# Substitutions in a minibinder against chorismate mutase

The target was chorismate mutase from the Terrabacteria group.

Target sequence: MSKLDDARIIINECDKEMITLFKKRMSAAKMVAEYKASNNLPILDLKRENELIKRNTQILNDQELEGYYITFLEGMLKASKDYQEELIKEQNK

Starting minibinder, 81 residues: GPYELTDEDLDDARAYLRQVFVRNGINLKAVTEEEMQGVLDGIKEYARAHLDADTVTNDMLFAAYEAEGLKFVAAFKAANA

Modelled complex:
């Protein structure tokens, strides 16, 4: 019971920090979307996305967590791309 | 002429294959270096046979990486069913 409570405390603290970073990252995604819309650039760039995942998995350097971290990164990138797509649609109205 | 994958292409392919494997439920720790090299060799062969150095694009390369990765996924799952 106290070990579970300790874990939940850590998770809650991590979630607060992750929310802050998520908002900051999504603000940068908005800047990227505005630039791409003004320059008629595509949202998707598989090579750039691949470089991001490769670099971050190398920094992670953890064979146990790597597969789960790749899943995490792909979810984050999907959220970013979806937000950018919506912003570009709104700019083109 | 026939397209020879660069060292950068091979680094890209290796990283992308790990994404393909994870998406398809393969534990990365279960994939040996020999198996990974086998998939990379297949991609090299595909590029030489089907891609032209004058017209190749990154989109074509990533499509090839994915296709060869999915062949491995199917074979891996069949062998470990």
């Amino acid at each position: 019971m106290s070990k579970l409570d300790d874990a939940r405390i850590i998770i809650n603290e991590c979630d607060k920090e992750m929310i802050t970073l998520f908002k900051k990252r999504m603000s940068a995604a908005k800047m990227v979307a505005e630039y791409k819309a003004s320059n008629n650039l595509p949202i998707l760039d598989l090579k750039r996305e691949n470089e991001l995942i490769k670099r971050n998995t190398q920094i992670l350097n953890d064979q146990e967590l790597e597969g789960y971290y790749i899943t995490f990164l792909e979810g984050m990138l999907k959220a970013s791309k979806d937000y950018q797509e919506e912003l570009i649609k709104e700019q083109n109205k | 002429g026939p397209y020879e994958l660069t060292d950068e292409d091979l680094d890209d392919a290796r990283a992308y294959l790990r994404q393909v494997f994870v998406r398809n439920g393969i534990n990365l720790k279960a994939v040996t270096e020999e198996e990974m090299q086998g998939v990379l060799d297949g991609i090299k062969e595909y590029a030489r046979a089907h891609l032209d150095a004058d017209t190749v694009t990154n989109d074509m390369l990533f499509a090839a990486y994915e296709a060869e990765g999915l062949k491995f996924v199917a074979a891996f799952k069949a062998a470990n069913a």

All structures and binding outcomes here were predicted from a modelled interface, and none was measured.

## Binder helices 1 and 3

Trial 1, p.Glu8Asp + p.Phe62Trp, was predicted to diminish binding greatly relative to the starting design, the first baseline. Binder Glu8, on helix 1, had formed a salt bridge with target Lys47, while binder Phe62, on helix 3, had rested against target Leu46, Lys47 and Asn50. The variant could not be placed reliably on the target, and the effects of the shorter acid and the larger ring could not be separated.

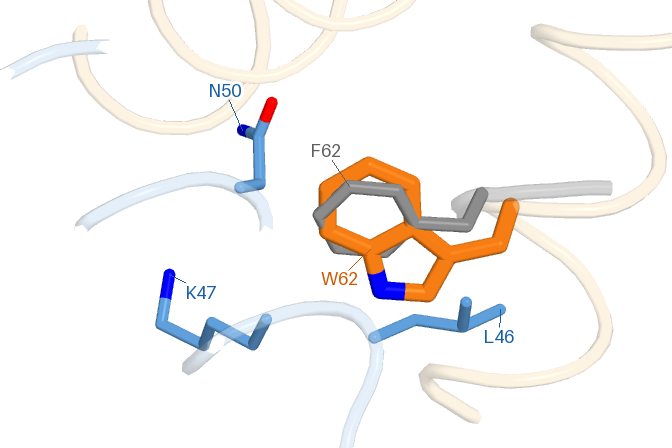
The p.Phe62Trp site, with the old side chain in gray, the new one in orange, and target Leu46, Lys47 and Asn50 in blue. Only one of the repeated predictions is pictured each time, with dashes for its possible hydrogen bonds; only those that persist from model to model count as bonds in the text.

In trial 2, p.Arg18Asn was predicted to be neutral, and the baseline stayed. Binder Arg18 had formed a salt bridge with target Glu66, whereas the short, uncharged asparagine only grazed Glu66 and Ile70. That ion pair apparently contributed little, as often happens when water competes for the charges.

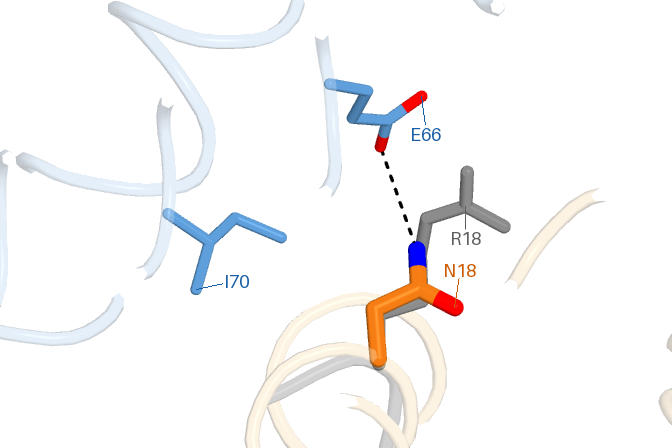
The p.Arg18Asn site with target Glu66 and Ile70.

With p.Asp11Glu + p.Gln19Phe in trial 3, the modelled interaction got weaker. The longer acid at binder position 11 turned a glancing contact with target Lys54 into packing and a salt bridge. Binder Phe19 lay against target Ile53, Ile70 and Glu74 but lacked the glutamine's hydrogen bond to Asn50. That loss may have outweighed the gains, although neither substitution was tested alone.

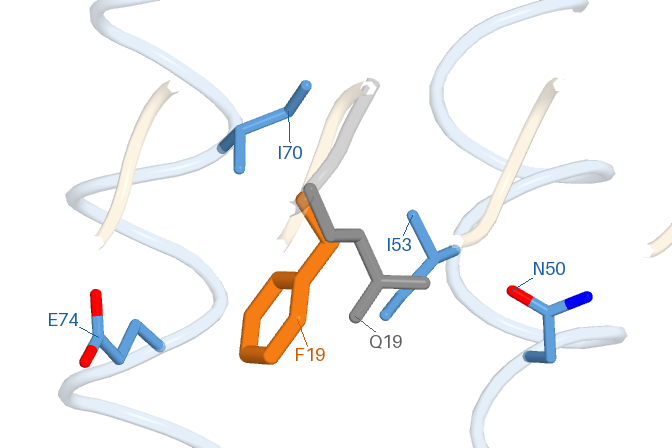
The p.Gln19Phe site with target Asn50, Ile53, Ile70 and Glu74.

Trial 4, p.Arg23Tyr + p.Phe62Ser, was expected to give a much weaker binder. It removed both the arginine that had paired with target Glu74 and the ring that had covered target Leu46, Lys47 and Asn50. No dependable bound arrangement emerged from which to read new contacts.

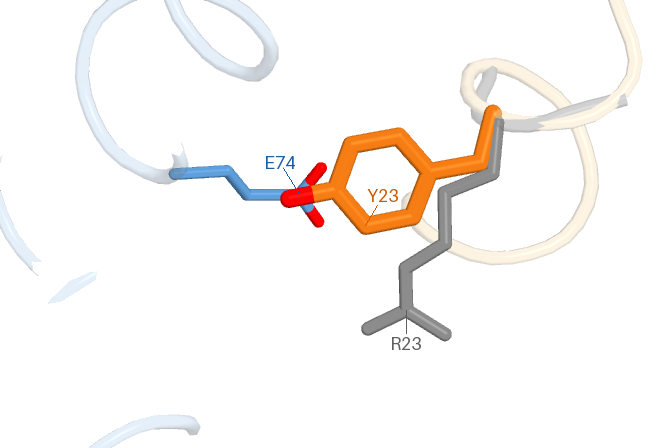
The p.Arg23Tyr site with target Glu74, the variant superimposed on the earlier design's pose.

In trial 5, p.Phe62Met was predicted to be strongly deleterious, and the binder's placement was again uncertain. Methionine is hydrophobic but flexible, so the result suggested that the target patch of Leu46, Lys47 and Asn50 needed the flat, rigid shape of phenylalanine as well as its nonpolar surface.

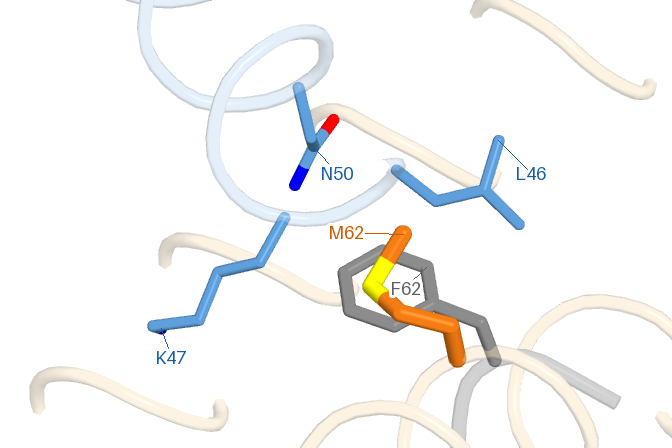
The p.Phe62Met site with target Leu46, Lys47 and Asn50.

## The middle of binder helix 1

Trial 6, p.Asp12Glu + p.Ala15Ser, left predicted binding about the same and was not carried forward. Binder Glu12 kept the salt bridge to target Lys47 and the backbone hydrogen bond to Asn50, but lost the bridge to Lys54 and approached the like charge of Glu51. Binder Ser15 still touched target Lys54 and added a hydrogen bond to Asn50, while binder Glu8 lost its pairing with target Lys47. Gains and losses may have cancelled.

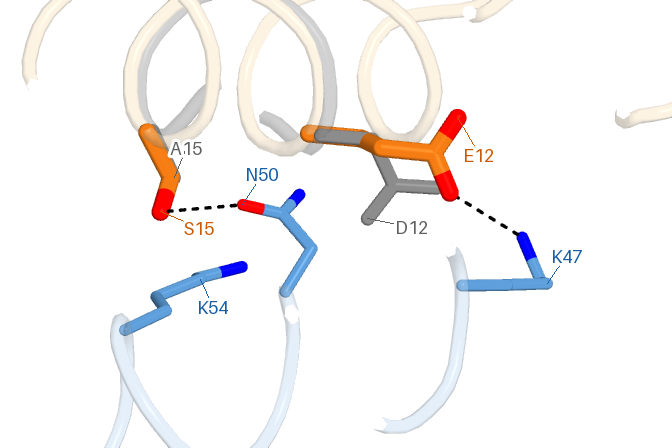
The p.Asp12Glu + p.Ala15Ser sites with target Lys47, Asn50 and Lys54.

Trial 7, p.Ala15Thr, was predicted to boost binding and became the baseline. Alanine had reached only target Lys54, whereas threonine fitted against Asn50, Ile53 and Lys54. Its small branched side chain probably filled spare room along the target helix, enough to offset the loss of the salt bridge between binder Asp12 and target Lys54.

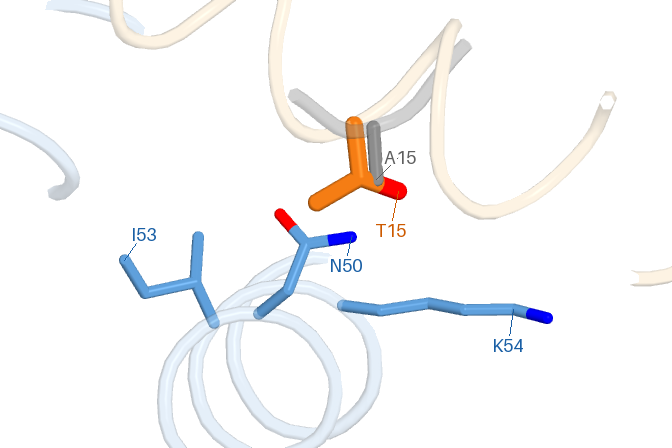
The p.Ala15Thr site with target Asn50, Ile53 and Lys54.

With p.Arg18Lys in trial 8, the modelled interface improved, and Lys18 joined Thr15 in the baseline. Lysine preserved the salt bridge to target Glu66 and also settled against that residue. Since asparagine had given up the charge at no apparent cost, the benefit plausibly came from the closer fit.

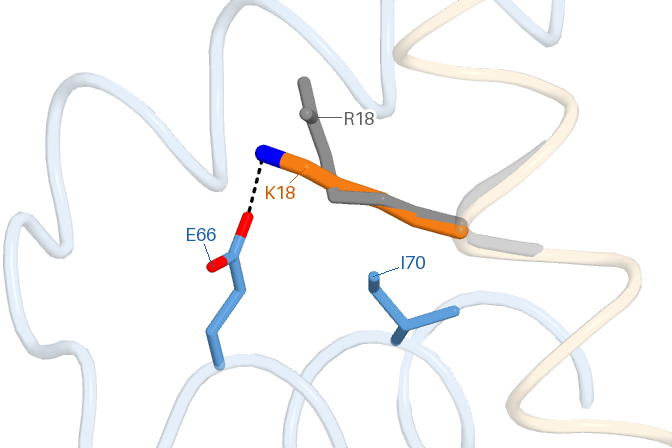
The p.Arg18Lys site with target Glu66 and Ile70.

## Around target Lys47, Asn50 and Lys54

In trial 9, p.Asp12Val was predicted to diminish binding sharply. The backbone hydrogen bond to target Asn50 survived, but valine could not replace the salt bridge to Lys47, and binder Tyr16 lost its packing against target Asn50. Together with the tolerance of glutamate in trial 6, this pointed to a preference for an acid at binder position 12.

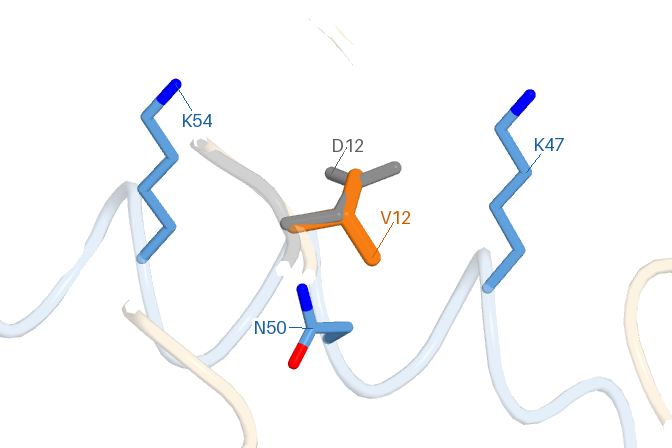
The p.Asp12Val site with target Lys47, Asn50 and Lys54.

Trial 10 combined p.Thr15Trp + p.Leu28Gln, and the modelled interaction got much weaker. Binder Trp15 kept target Lys54 but exchanged Asn50 and Ile53 for Thr57 and Gln58. In the binder's loop, Gln28 hydrogen-bonded to target Glu66, where leucine had lain across Glu66 and Gly67. Binder Lys18 and Val22 also lost their packing against target Glu66 and Gly67, respectively. Either the bulky ring or the more polar loop could have loosened the fit.

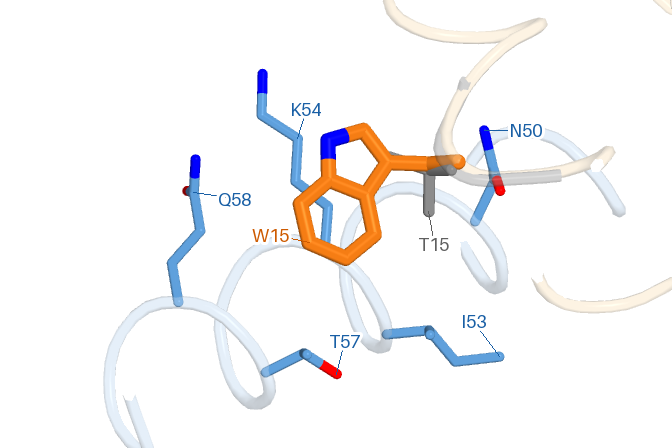
The p.Thr15Trp site with target Asn50, Ile53, Lys54, Thr57 and Gln58.

The trial 11 variant, p.Glu8Trp + p.Asp12Leu, was expected to be a far weaker binder. Binder Trp8 met target Glu51 and Lys54, and binder Leu12 met target Lys47, Asn50 and Glu51 while keeping the backbone hydrogen bond. Binder Asp11 gained contact with target Lys54, but binder Val22 lost target Ile70. Both salt bridges to target Lys47 were gone, and the added nonpolar surface apparently did not make up for them.

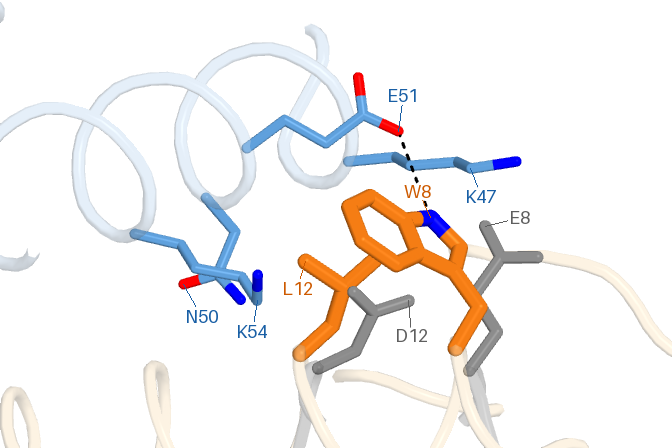
The p.Glu8Trp + p.Asp12Leu sites with target Lys47, Asn50, Glu51 and Lys54.

In trial 12, p.Phe62Ser alone made the modelled interface deteriorate severely. Serine only brushed target Leu46, where the ring had spanned Leu46, Lys47 and Asn50, and binder Tyr16 no longer rested on target Asn50. The phenylalanine therefore seemed both to cover this patch and to support a neighbouring contact.

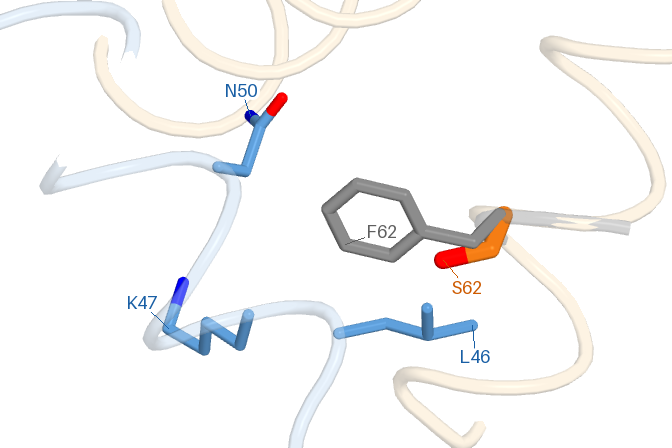
The p.Phe62Ser site with target Leu46, Lys47 and Asn50.

## Between target Asn50 and Glu74

Trial 13, p.Arg23Tyr alone, was predicted to be strongly deleterious. Arginine had lain against target Glu74 and formed a salt bridge with it, while tyrosine hardly reached it. A rigid, neutral ring was probably a poor replacement for a flexible cation beside this acid. Each half of trial 4 had now proved costly by itself in the predictions.

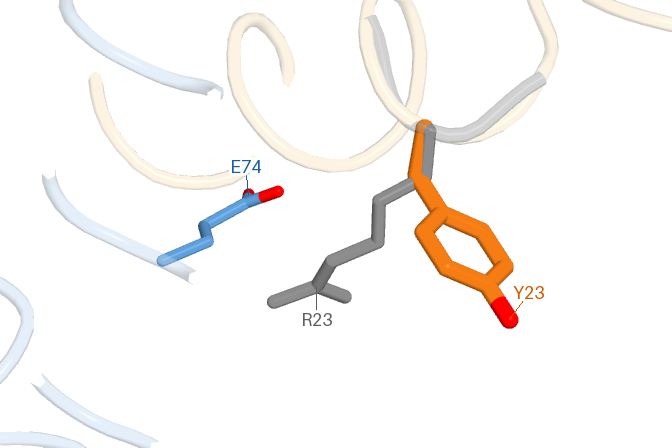
The p.Arg23Tyr site with target Glu74.

With p.Thr15Ile + p.Gln19Tyr in trial 14, the modelled interaction got far weaker. Binder Ile15 touched the same target residues as threonine. Binder Tyr19 kept the baseline glutamine's contacts with target Ile53 and Glu74 but lost its hydrogen bond to Asn50, and binder Val22 shifted from target Gly67 to Thr71. The missing bond echoed trial 3, though a cost from isoleucine could not be excluded.

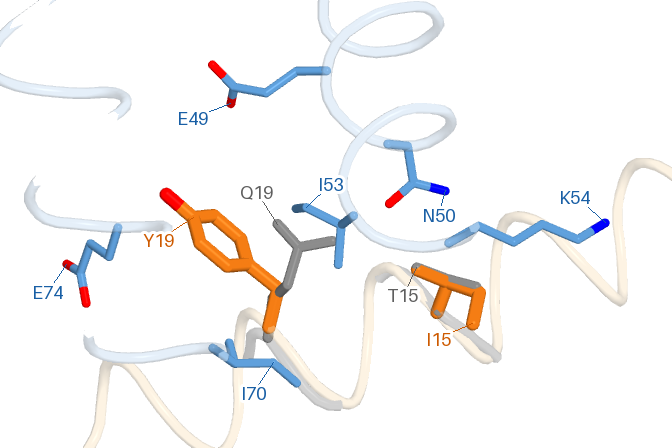
The p.Thr15Ile + p.Gln19Tyr sites with target Asn50, Ile53, Lys54 and Glu74.

Trial 15, p.Asp11Ala + p.Gln19His, was predicted to diminish binding greatly. Binder Ala11, like the aspartate, only skimmed target Lys54. Binder His19 stayed against target Ile53 but lost both the Asn50 hydrogen bond and the Glu74 contact. The visible losses lay at position 19, but the pairing left each substitution's share open.

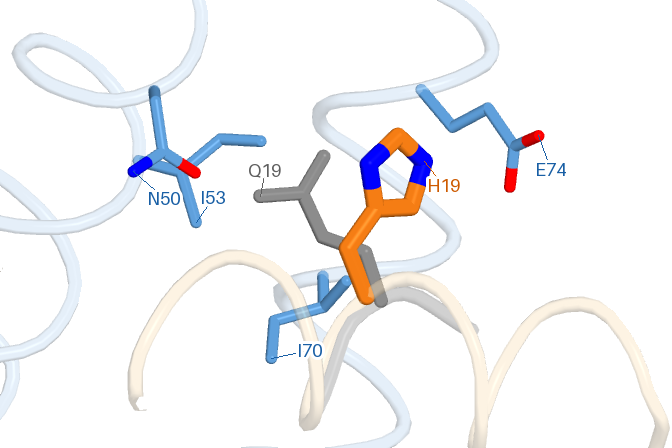
The p.Gln19His site with target Asn50, Ile53, Ile70 and Glu74.

In trial 16, p.Tyr16Ser + p.Gln19His was expected to give a much weaker binder. Binder Ser16 made a backbone hydrogen bond to target Asn50 in place of the tyrosine's packing. Binder His19 touched target Ile53 and Ile70 without bonding to Asn50, and binder Arg23 lost its salt bridge to target Glu74. The hold on both target helices appeared to have loosened.

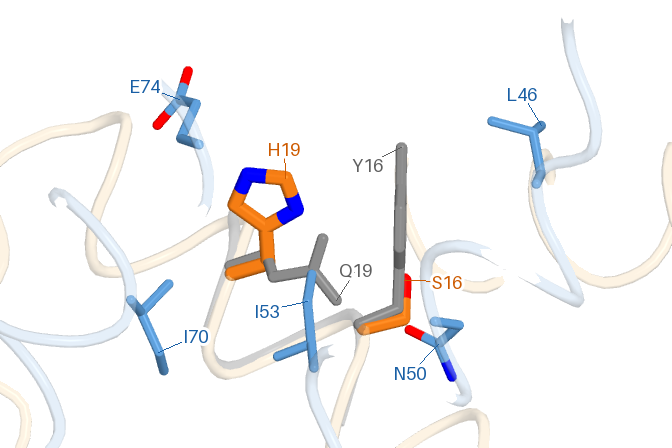
The p.Tyr16Ser + p.Gln19His sites with target Leu46, Asn50, Ile53, Ile70 and Glu74.

Trial 17 isolated p.Gln19His, which was predicted to be deleterious. Histidine kept contact with target Ile53 and Glu74, but hydrogen-bonded to Glu74 instead of Asn50, apparently an unequal trade. The penalty was smaller than in trials 15 and 16, suggesting that the partner substitutions had added to it, although the contacts at position 11 did not explain a cost for alanine.

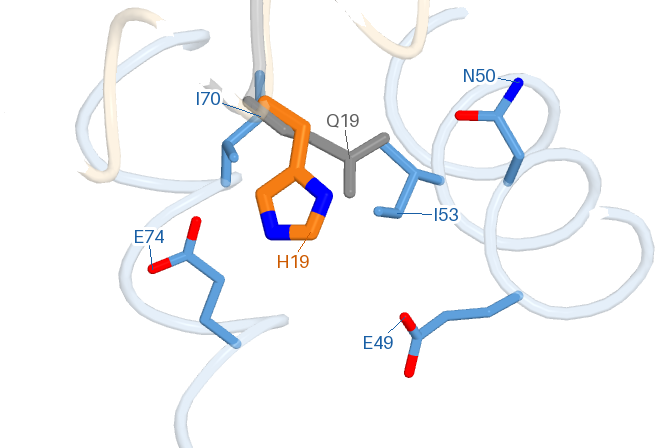
The p.Gln19His site with target Glu49, Asn50, Ile53, Ile70 and Glu74.

Trial 18, p.Glu8Gly + p.Gln19Arg, was predicted to be beneficial and became the baseline. Binder Arg19 kept the hydrogen bond to target Asn50 and the packing against Ile53, and added salt bridges to Glu49 and Glu74. Binder Gly8 made no lasting contact, giving up the bridge to target Lys47 but also removing a negative charge near Glu51. Arginine's reach between the target's acids offered a plausible explanation, but neither substitution was isolated.

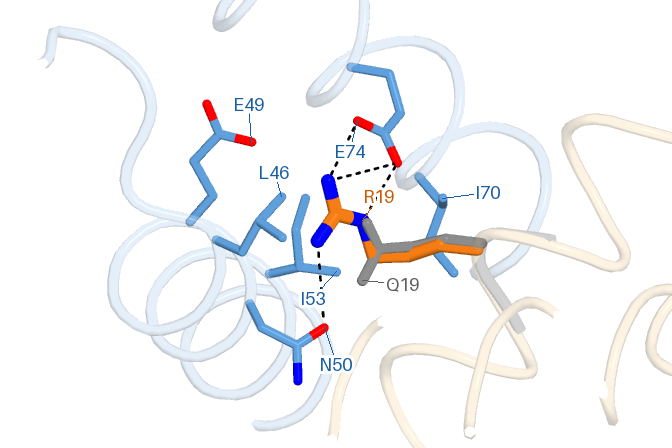
The p.Gln19Arg site with target Glu49, Asn50, Ile53 and Glu74.

## The whole interface

The best design was that of trial 18, carrying p.Glu8Gly + p.Ala15Thr + p.Arg18Lys + p.Gln19Arg. It was expected to be a far stronger binder than the start, and its interface was modelled with confidence.

Final sequence: GPYELTDGDLDDARTYLKRVFVRNGINLKAVTEEEMQGVLDGIKEYARAHLDADTVTNDMLFAAYEAEGLKFVAAFKAANA

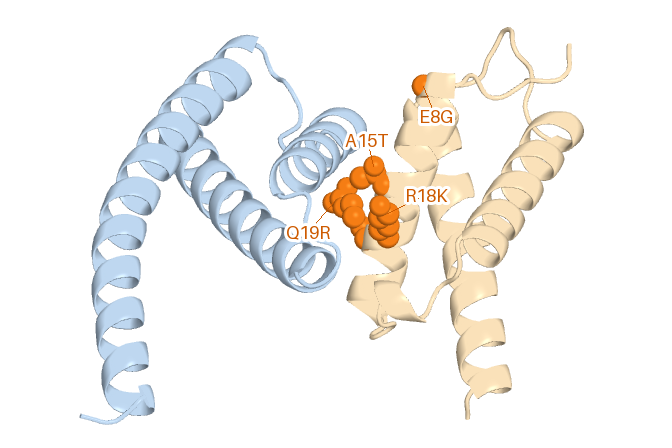
The final complex, with the target in pale blue, the binder in pale orange and the side chains that differ from the start as orange spheres.

Along the target helix bearing Lys47 and Asn50, the predictions favored phenylalanine at binder position 62, an acid at 12 to pair with target Lys47, and a compact threonine at 15. Binder Tyr16 also lay against target Asn50, though it was never changed alone. At binder position 19 they favored a long, flexible hydrogen-bond donor that reached target Asn50: glutamine or, in the best design, arginine, which also engaged target Glu49 and Glu74.

On the target's other helix, the predictions favored binder Lys18 against target Glu66. Nonpolar binder Val22 and Leu28 covered the surface around target Gly67, and binder Lys29 paired with target Glu64 in the adjoining loop, but none was tested singly. Arginine was preferred to tyrosine at binder position 23, although it was not among the final model's main contacts.

The predictions argued against replacing binder Phe62, even with methionine, and against nonpolar residues at 12 or rings at 19. Large side chains at 15 were also suspect, on the evidence of paired substitutions only. Overall they favored a close fit that preserved the polar contacts with target Lys47 and Asn50 over added hydrophobic bulk.